Designing a nanobody against a heavy-metal-associated domain

The target is the heavy-metal-associated domain-containing protein of Candidatus Sysuiplasma superficiale.

Target sequence: MNENHRESVMLRVSGMTCQDCVMHVKKAILSLDGVTDAKVDLKTGDANVVYEPERVKPDDILALRIFRPPSHYSASIKER

Starting nanobody sequence, numbered sequentially like the target: QVQLQESGGGLVQAGGSLRLSCKASGITSINRLDTWYRQAPGKERELVALITNNGVTATVDSVKGRFTISRDNVQNTVYLEMNNLKPEDTAVYYCNAQVPRTGEEYWGQGTQVTVSS

This is the structural model for those sequences.
Amino acid sequence: MNENHRESVMLRVSGMTCQDCVMHVKKAILSLDGVTDAKVDLKTGDANVVYEPERVKPDDILALRIFRPPSHYSASIKER
Amino acid sequence: QVQLQESGGGLVQAGGSLRLSCKASGITSINRLDTWYRQAPGKERELVALITNNGVTATVDSVKGRFTISRDNVQNTVYLEMNNLKPEDTAVYYCNAQVPRTGEEYWGQGTQVTVSS
Repeated sequence: MNENHRESVMLRVSGMTCQDCVMHVKKAILSLDGVTDAKVDLKTGDANVVYEPERVKPDDILALRIFRPPSHYSASIKER
Repeated sequence: QVQLQESGGGLVQAGGSLRLSCKASGITSINRLDTWYRQAPGKERELVALITNNGVTATVDSVKGRFTISRDNVQNTVYLEMNNLKPEDTAVYYCNAQVPRTGEEYWGQGTQVTVSS
């Protein structure tokens, strides 16, 4: 098992209207075990998430409570 | 039992510096997300800075370049170094720790930072 292996995925995040929103989304993604970095762009809604594929999958990121009702944020994988 | 204790707050003149500390006790896991929040009178609590278990940091734009978050894993202490302080930084500052595996979240009691003009 290669525990140093990292992958990235680009998400489209809806519902972000200010930099406070960006920080909340960033914190939620970074709270998931196996995520090592998240760069979130308010203007485009893009989030580049770096993760360890042995610990977490992109679908786990999409399943975060912040991206589920009643939250006003949602996310999808940009290049699937 | 997990406890987070903030220290290092106080009264400082504009342009001054403070370093806040958040010492954790009772935590047996090192895999956690540490965050500083602040709450000014009459305002909602806002996220200021975060640091991951791997040392990745982020700060809100209003404090970027002035505040630095860091963590000493041996001392189990998270720091917020605040430079070039402004009156709008006046708030109670809270540290927060979230454990990804369990989803458990812990808060400190807060430390007051007051910046005079």

All structures and binding effects described here are computed predictions, not measurements.

Q: Is Thr35Tyr predicted to make this nanobody a weaker binder?

A: Yes, weaker. Thr35, in the binder's CDR1 loop, rests against target Lys27. With tyrosine there, the binder has no reliable placement on the target, perhaps because the ring needs more room than the site offers. The starting design remains the parent sequence, on which the next swaps are made.

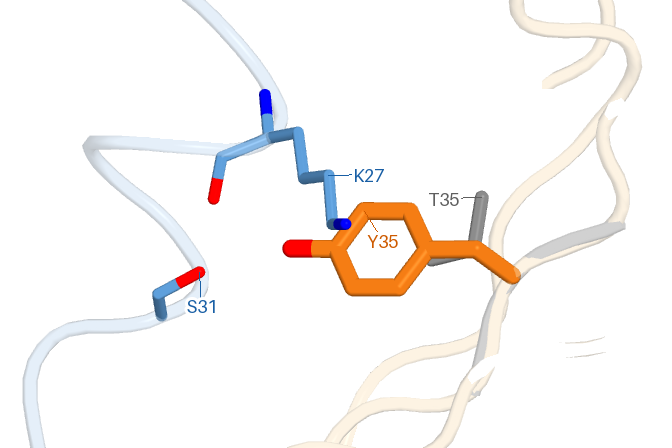
Thr35Tyr overlaid on the parent's pose near target Lys27 and Ser31, with the old side chain gray, the new one orange and target residues blue. Only one of the repeated predictions is pictured each time, with dashes for its possible hydrogen bonds; the text counts only contacts that most of the models share.

Q: How would you characterise the effect of Arg32Lys/Leu50Phe on binding?

A: Favourable: predicted binding improves. In CDR2, Leu50 lies against target Met23, Lys27 and Leu30, and Phe50 also reaches target Lys26. The broader ring plausibly covers more of this helix, including the lysines' hydrocarbon stems. Some contacts elsewhere go, such as binder Asn96's hydrogen bond to target Lys27. CDR1 position 32 makes no lasting contact with either side chain, though its contribution cannot be excluded. Both swaps join the parent sequence.

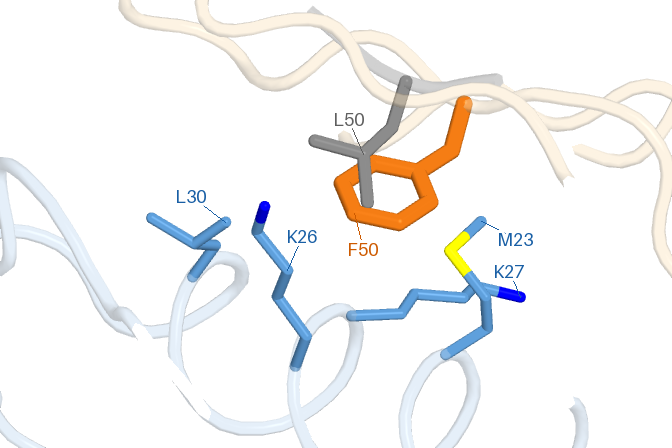
Leu50Phe with target Met23, Lys26, Lys27 and Leu30.

Q: Is Leu33Phe something I'd regret ordering, binding-wise?

A: Probably; predicted binding gets worse. Both side chains at this CDR1 position sit against target Lys27 and Ser31, so the contacts do not explain the loss. The binder keeps Leu33.

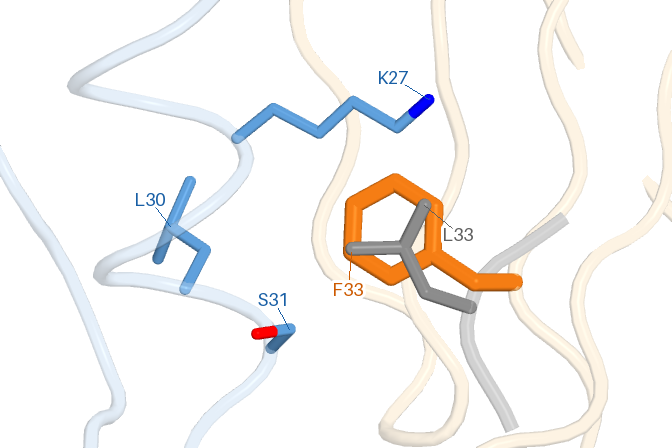
Leu33Phe with target Lys27, Leu30 and Ser31.

Q: Does Thr52Asn/Asn96Ile weaken binding?

A: Yes, the design is predicted to be weaker. CDR2 Asn52 keeps threonine's contact with target Leu30 and adds a hydrogen bond to the backbone of target Val35. CDR3 position 96 has no stable contact before or after, but framework Tyr37 loses its hydrogen bond to target Lys27. A new bond may not repay a disturbance elsewhere. Neither swap is kept.

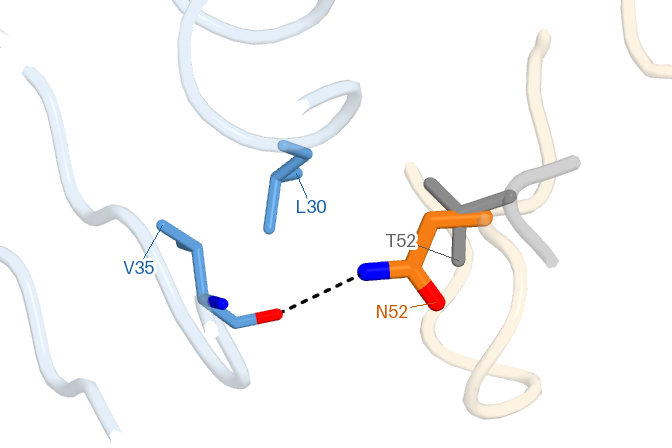
Thr52Asn with target Leu30 and Val35.

Q: What is the effect of Pro100Arg on binding?

A: Favourable: modelled binding improves. In CDR3, Pro100 only grazes target Ser31. Arg100 lies against target Asp33 and hydrogen-bonds to the backbone of target Leu30, Leu32 and Val35, while binder Asn31 gains a hydrogen bond to that aspartate. Arginine's reach and hydrogen-bond donors probably suit the carbonyls exposed where the helix gives way to a loop. The swap is carried forward.

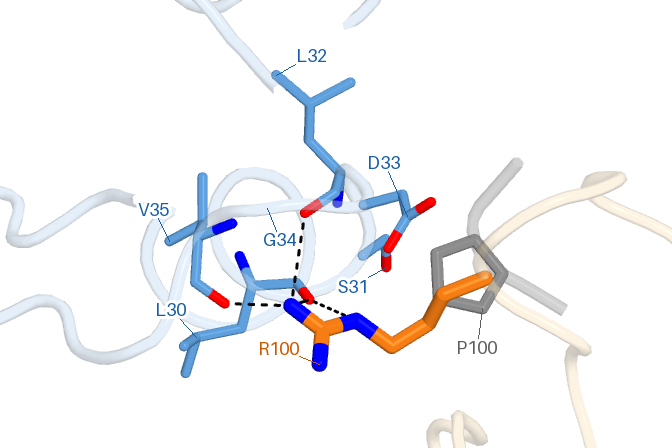
Pro100Arg with target Leu30 through Val35, the old binder overlaid on the new pose.

Q: Would I regret ordering Thr35Asp/Ala58Leu/Arg100Leu?

A: Very likely; predicted binding gets far worse. In the parent sequence, Thr35 touches target Lys27, CDR2 Ala58 touches target Met23, and Arg100 bonds to the target backbone. The new design has no dependable pose. Leucine cannot supply arginine's side-chain hydrogen bonds, but this design cannot apportion the blame. All three swaps are dropped.

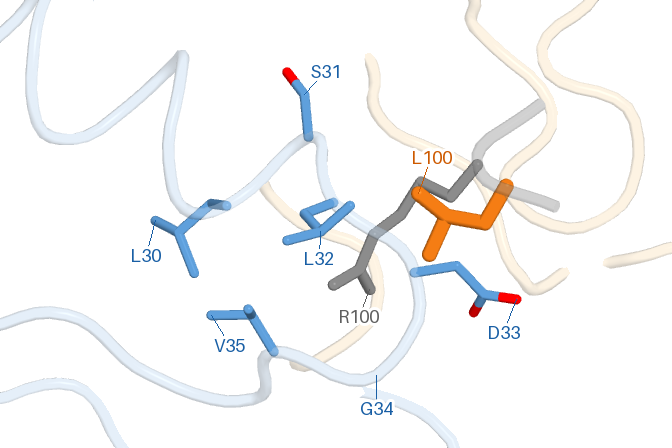
Arg100Leu overlaid on the parent's pose, with target Leu30 through Val35.

Q: Does Ala58Gly make the parent sequence a weaker binder?

A: Yes, much weaker in the prediction. Without alanine's methyl group, the position hardly reaches target Met23, and the binder shifts. Binder Asp34 gains a salt bridge to target Lys27, and the backbone of binder Leu47 bonds to target Asp20. However, binder Leu33 leaves target Lys27 and Ser31, and binder Asn31 loses its bond to target Asp33. The cost may come from this rearrangement, and the swap is set aside.

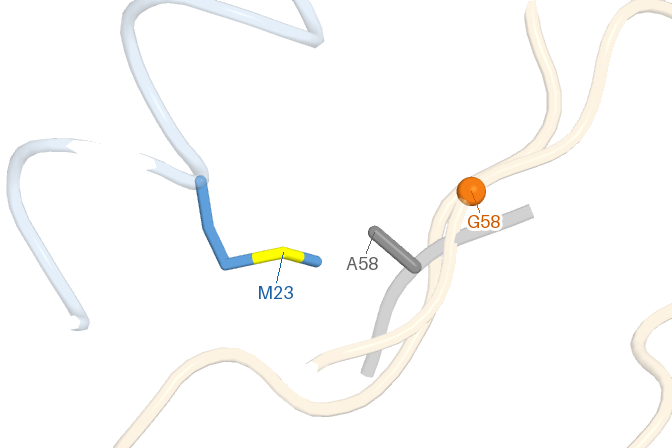
Ala58Gly with target Met23.

Q: How would you characterise the effect of Gln98Ile?

A: Neutral: predicted binding is about the same. CDR3 Gln98 just brushes target Ser31, and isoleucine just brushes target Lys27 and Ser31. Such marginal contact probably leaves little to gain or lose. The parent sequence stays.

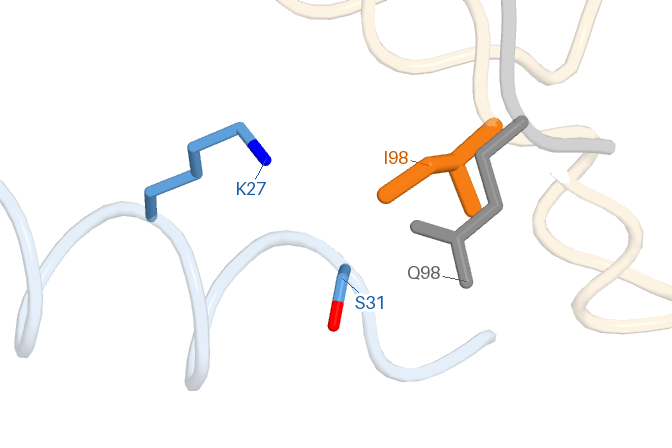
Gln98Ile with target Lys27 and Ser31.

Q: Is Thr35Ala/Thr52Ser/Val56Ala an order I'd regret?

A: Very likely; computed binding falls sharply. Binder Ala35 still meets target Lys27, but Ser52 no longer holds target Leu30. CDR2 Ala56 loses valine's light touches on target Lys26, Leu30, Thr36 and Asp37. Although binder Tyr37 and Arg100 gain some packing, trimming these side chains together probably leaves a looser fit. None is kept.

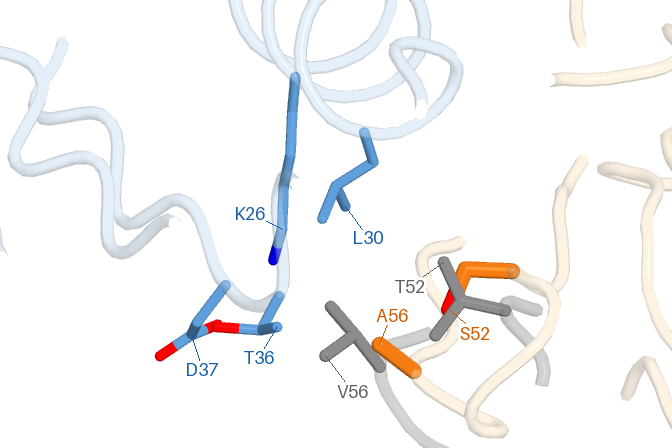
Val56Ala and Thr52Ser with target Lys26, Leu30, Thr36 and Asp37.

Q: Does Asn31Asp/Leu33Tyr/Phe50Arg give a weaker binder?

A: Yes, it is predicted to be far weaker, with no trustworthy pose. The old contacts suggest several possible causes. Binder Asp31 would bring negative charge toward target Asp33, binder Tyr33 would add bulk beside target Lys27 and Ser31, and binder Arg50 would put positive charge by target Lys26 and Lys27. The design is discarded.

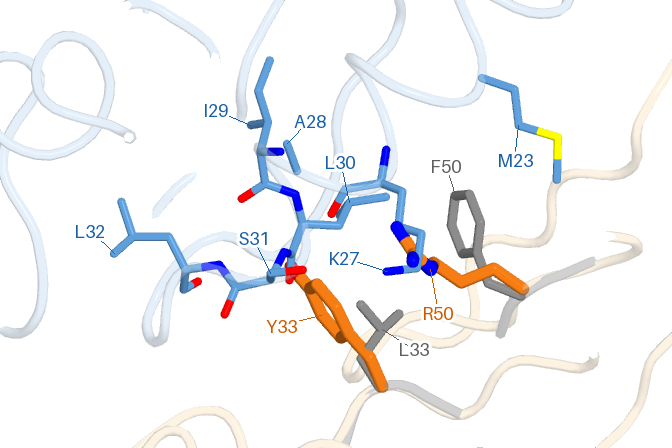
Phe50Arg and Leu33Tyr overlaid on the parent's pose, with target Met23 and Lys27 through Leu32.

Q: What effect does Arg101Tyr have on binding?

A: Unfavourable: predicted binding suffers. CDR3 Arg101 only skims target Asp33, and tyrosine makes no lasting contact. The binder moves, losing its Asn31 bond to target Asp33 and its Leu33 contact with target Ser31. Binder Thr35 trades packing for a hydrogen bond with target Lys27, and binder Leu47's backbone bonds to target Asp20. Even a peripheral residue can apparently influence the whole pose. Arg101 stays.

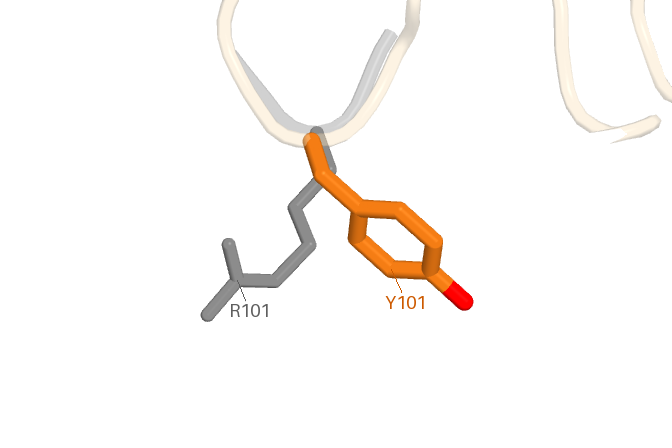
Arg101Tyr, the old binder overlaid on the new pose, with no target residue close enough to draw.

Q: Binding-wise, would I regret Phe50His?

A: Very likely; modelled binding gets far worse. Binder Phe50 spans target Met23, Lys26, Lys27 and Leu30, whereas the histidine design cannot be placed with confidence. A smaller, more polar ring seems poorly suited to this largely hydrocarbon surface. Phe50 is retained.

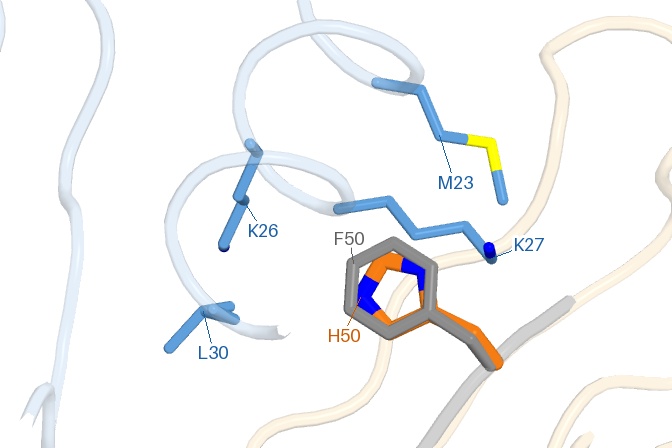
Phe50His overlaid on the parent's pose, with target Met23, Lys26, Lys27 and Leu30.

Q: Does Arg100Leu alone weaken binding?

A: Yes, predicted binding is much weaker. Leucine rests on target Ser31, but the hydrogen bonds to the backbone of target Leu30, Leu32 and Val35 vanish, as does the contact with target Asp33. Binder Asn54 also loses its bond to the backbone of target Thr36. This suggests that the site rewards hydrogen-bond donors over hydrophobic bulk. Arg100 stays.

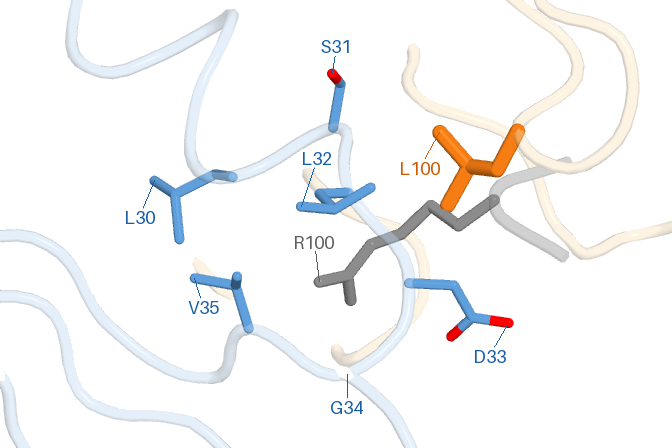
Arg100Leu with target Leu30 through Val35.

Q: How would you characterise the effect of Asp34Glu/Thr59Ser/Gly103Arg?

A: Favourable: computed binding improves. CDR1 position 34 has no stable contact either way, and CDR2 position 59 grazes target Met23 both before and after. CDR3 Arg103 adds only a faint touch on target Leu32. These contacts do not explain the gain, and no single swap can be credited. All three enter the parent sequence.

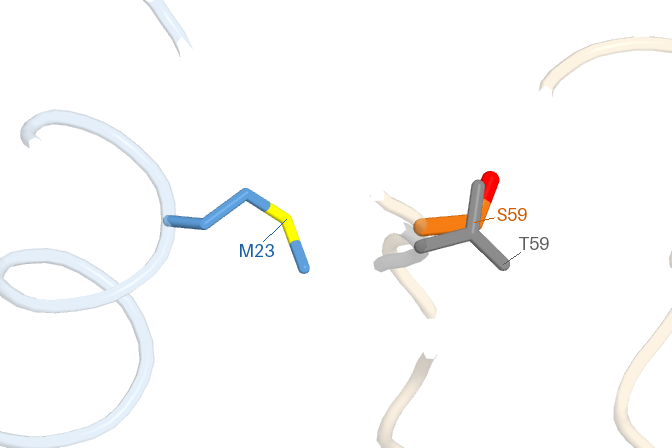
Thr59Ser with target Met23.

Q: Is Ile30Leu something I'd regret ordering?

A: Not really; predicted binding is essentially unchanged. These similar side chains both lack persistent target contact at this CDR1 position, which probably explains the indifference. The swap is not adopted.

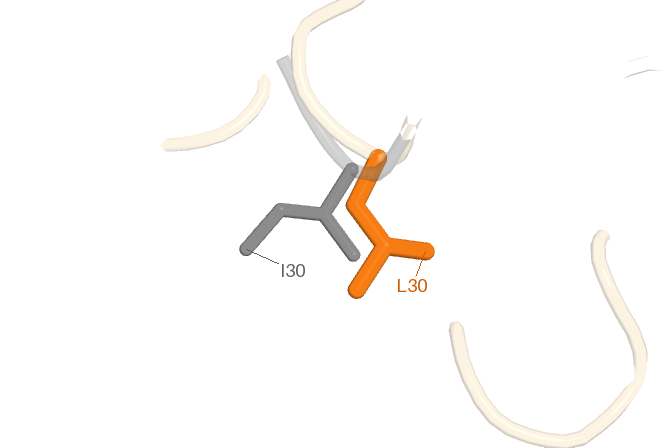
Ile30Leu, with no target residue close enough to draw.

Q: Does Thr28Val/Phe50Leu/Arg101Tyr make a weaker binder?

A: Yes, far weaker by prediction. CDR1 position 28 stays off the target. Binder Leu50 keeps target Met23 and Lys27 but loses Lys26 and Leu30. In this parent sequence Arg101 forms a salt bridge with target Asp33, which tyrosine cannot replace. Target Lys27 gains bonds from binder Asn96 and Glu105, while binder Asn31, Thr35 and Leu47 lose contacts. Reduced helix coverage and the missing charge may both matter. The swaps are dropped.

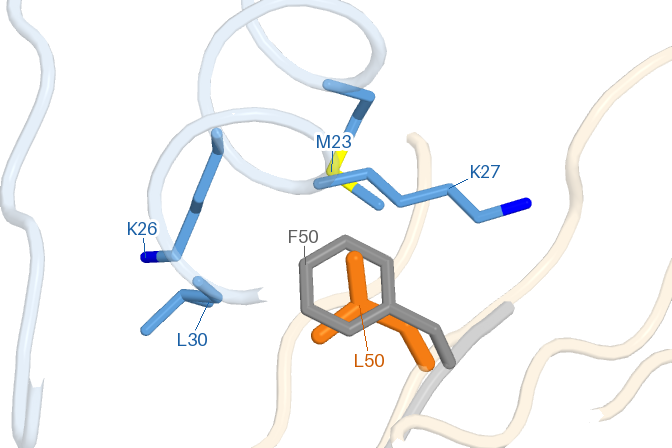
Phe50Leu with target Met23, Lys26, Lys27 and Leu30.

Q: What is the effect of Gln98Ile on the current parent sequence?

A: Neutral again: modelled binding hardly moves. A glancing contact with target Ser31 gives way to an equally light one with target Lys27. The binder keeps Gln98.

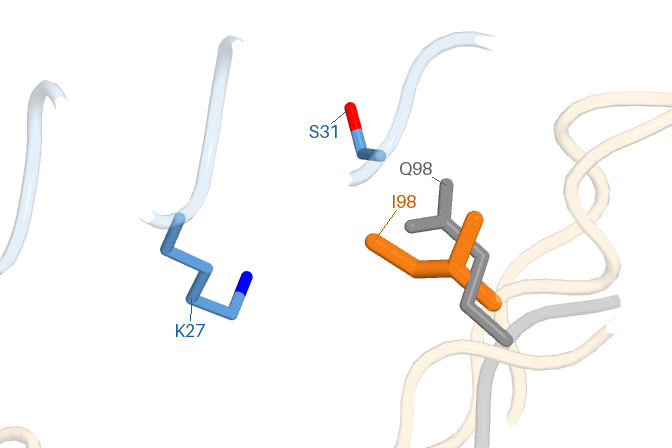
Gln98Ile with target Lys27 and Ser31.

Q: Would I regret ordering Ala58Gly on the current parent sequence?

A: No, here it improves predicted binding. Alanine sits against target Met23 and Lys26, while glycine scarcely touches Met23. In exchange, the binder's backbone forms hydrogen bonds from Thr57 to target Lys26 and from Asp61 to target Asp20. Binder Val56 settles on target Leu30 as binder Leu33 leaves it, and binder Val60 leaves target Met23. Glycine may let the neighbouring backbone fit more closely. The same swap was strongly unfavourable before Asp34Glu/Thr59Ser/Gly103Arg, so its effect depends on the surrounding sequence. It is kept.

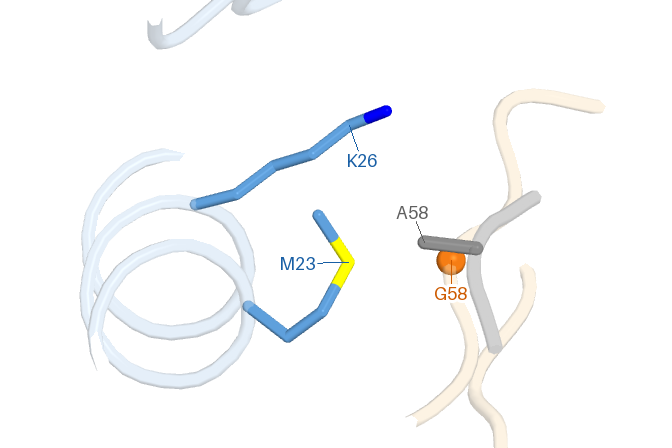
Ala58Gly with target Met23 and Lys26.

Q: Does Thr35Leu/Arg101Phe weaken binding?

A: Yes, the predicted loss is large. Binder Leu35 still meets target Lys27. Binder Phe101 removes a positive charge near target Arg55, lies against target Asp33 and Arg55, and bonds to Asp33 through its backbone. Yet hydrogen bonds disappear between binder Asn31 and target Asp33, binder Tyr37 and target Lys27, and binder Arg100 and target Leu30. Binder Arg100 also comes near the like charge of target Arg55. These costs may outweigh the local gains, and neither swap is kept.

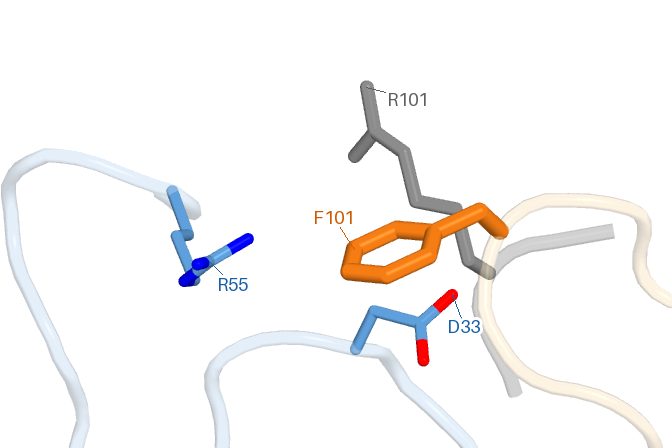
Arg101Phe with target Asp33 and Arg55.

The best design carries Arg32Lys/Asp34Glu/Leu50Phe/Ala58Gly/Thr59Ser/Pro100Arg/Gly103Arg. It is predicted to bind far better than the starting nanobody, with a confidently modelled interface.

Final sequence: QVQLQESGGGLVQAGGSLRLSCKASGITSINKLETWYRQAPGKERELVAFITNNGVTGSVDSVKGRFTISRDNVQNTVYLEMNNLKPEDTAVYYCNAQVRRTREEYWGQGTQVTVSS

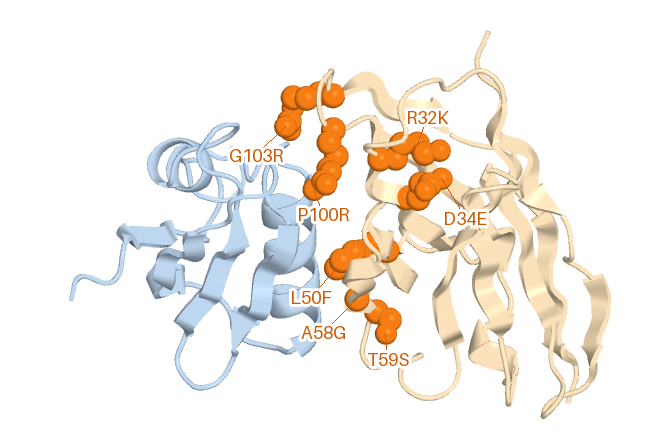
The whole final complex, with the target pale blue, the binder pale orange and side chains that differ from the start as orange spheres.

Against this target, the predictions favour covering the helical face formed by its Met23, Lys26, Lys27 and Leu30 with a large nonpolar ring, phenylalanine at binder position 50. Binder Leu33, Thr35, Leu47, Thr52 and Val56 supply moderately sized packing around it, and binder Tyr37 hydrogen-bonds to target Lys27. Where the helix ends, they favour hydrogen-bond donors: binder Arg100 reaching the target backbone, supported by binder Asn31 at target Asp33 and binder Asn54 at target Thr36. Glycine at binder position 58 is favoured only in the background carrying Glu34, Ser59 and Arg103.

In the binder, the predictions argue against histidine at 50, leucine at 100, phenylalanine at 33 and tyrosine at 35 or 101, while the swaps tried at 30 and 98 make little difference. They also favour judging each new contact together with whatever it displaces elsewhere in the interface.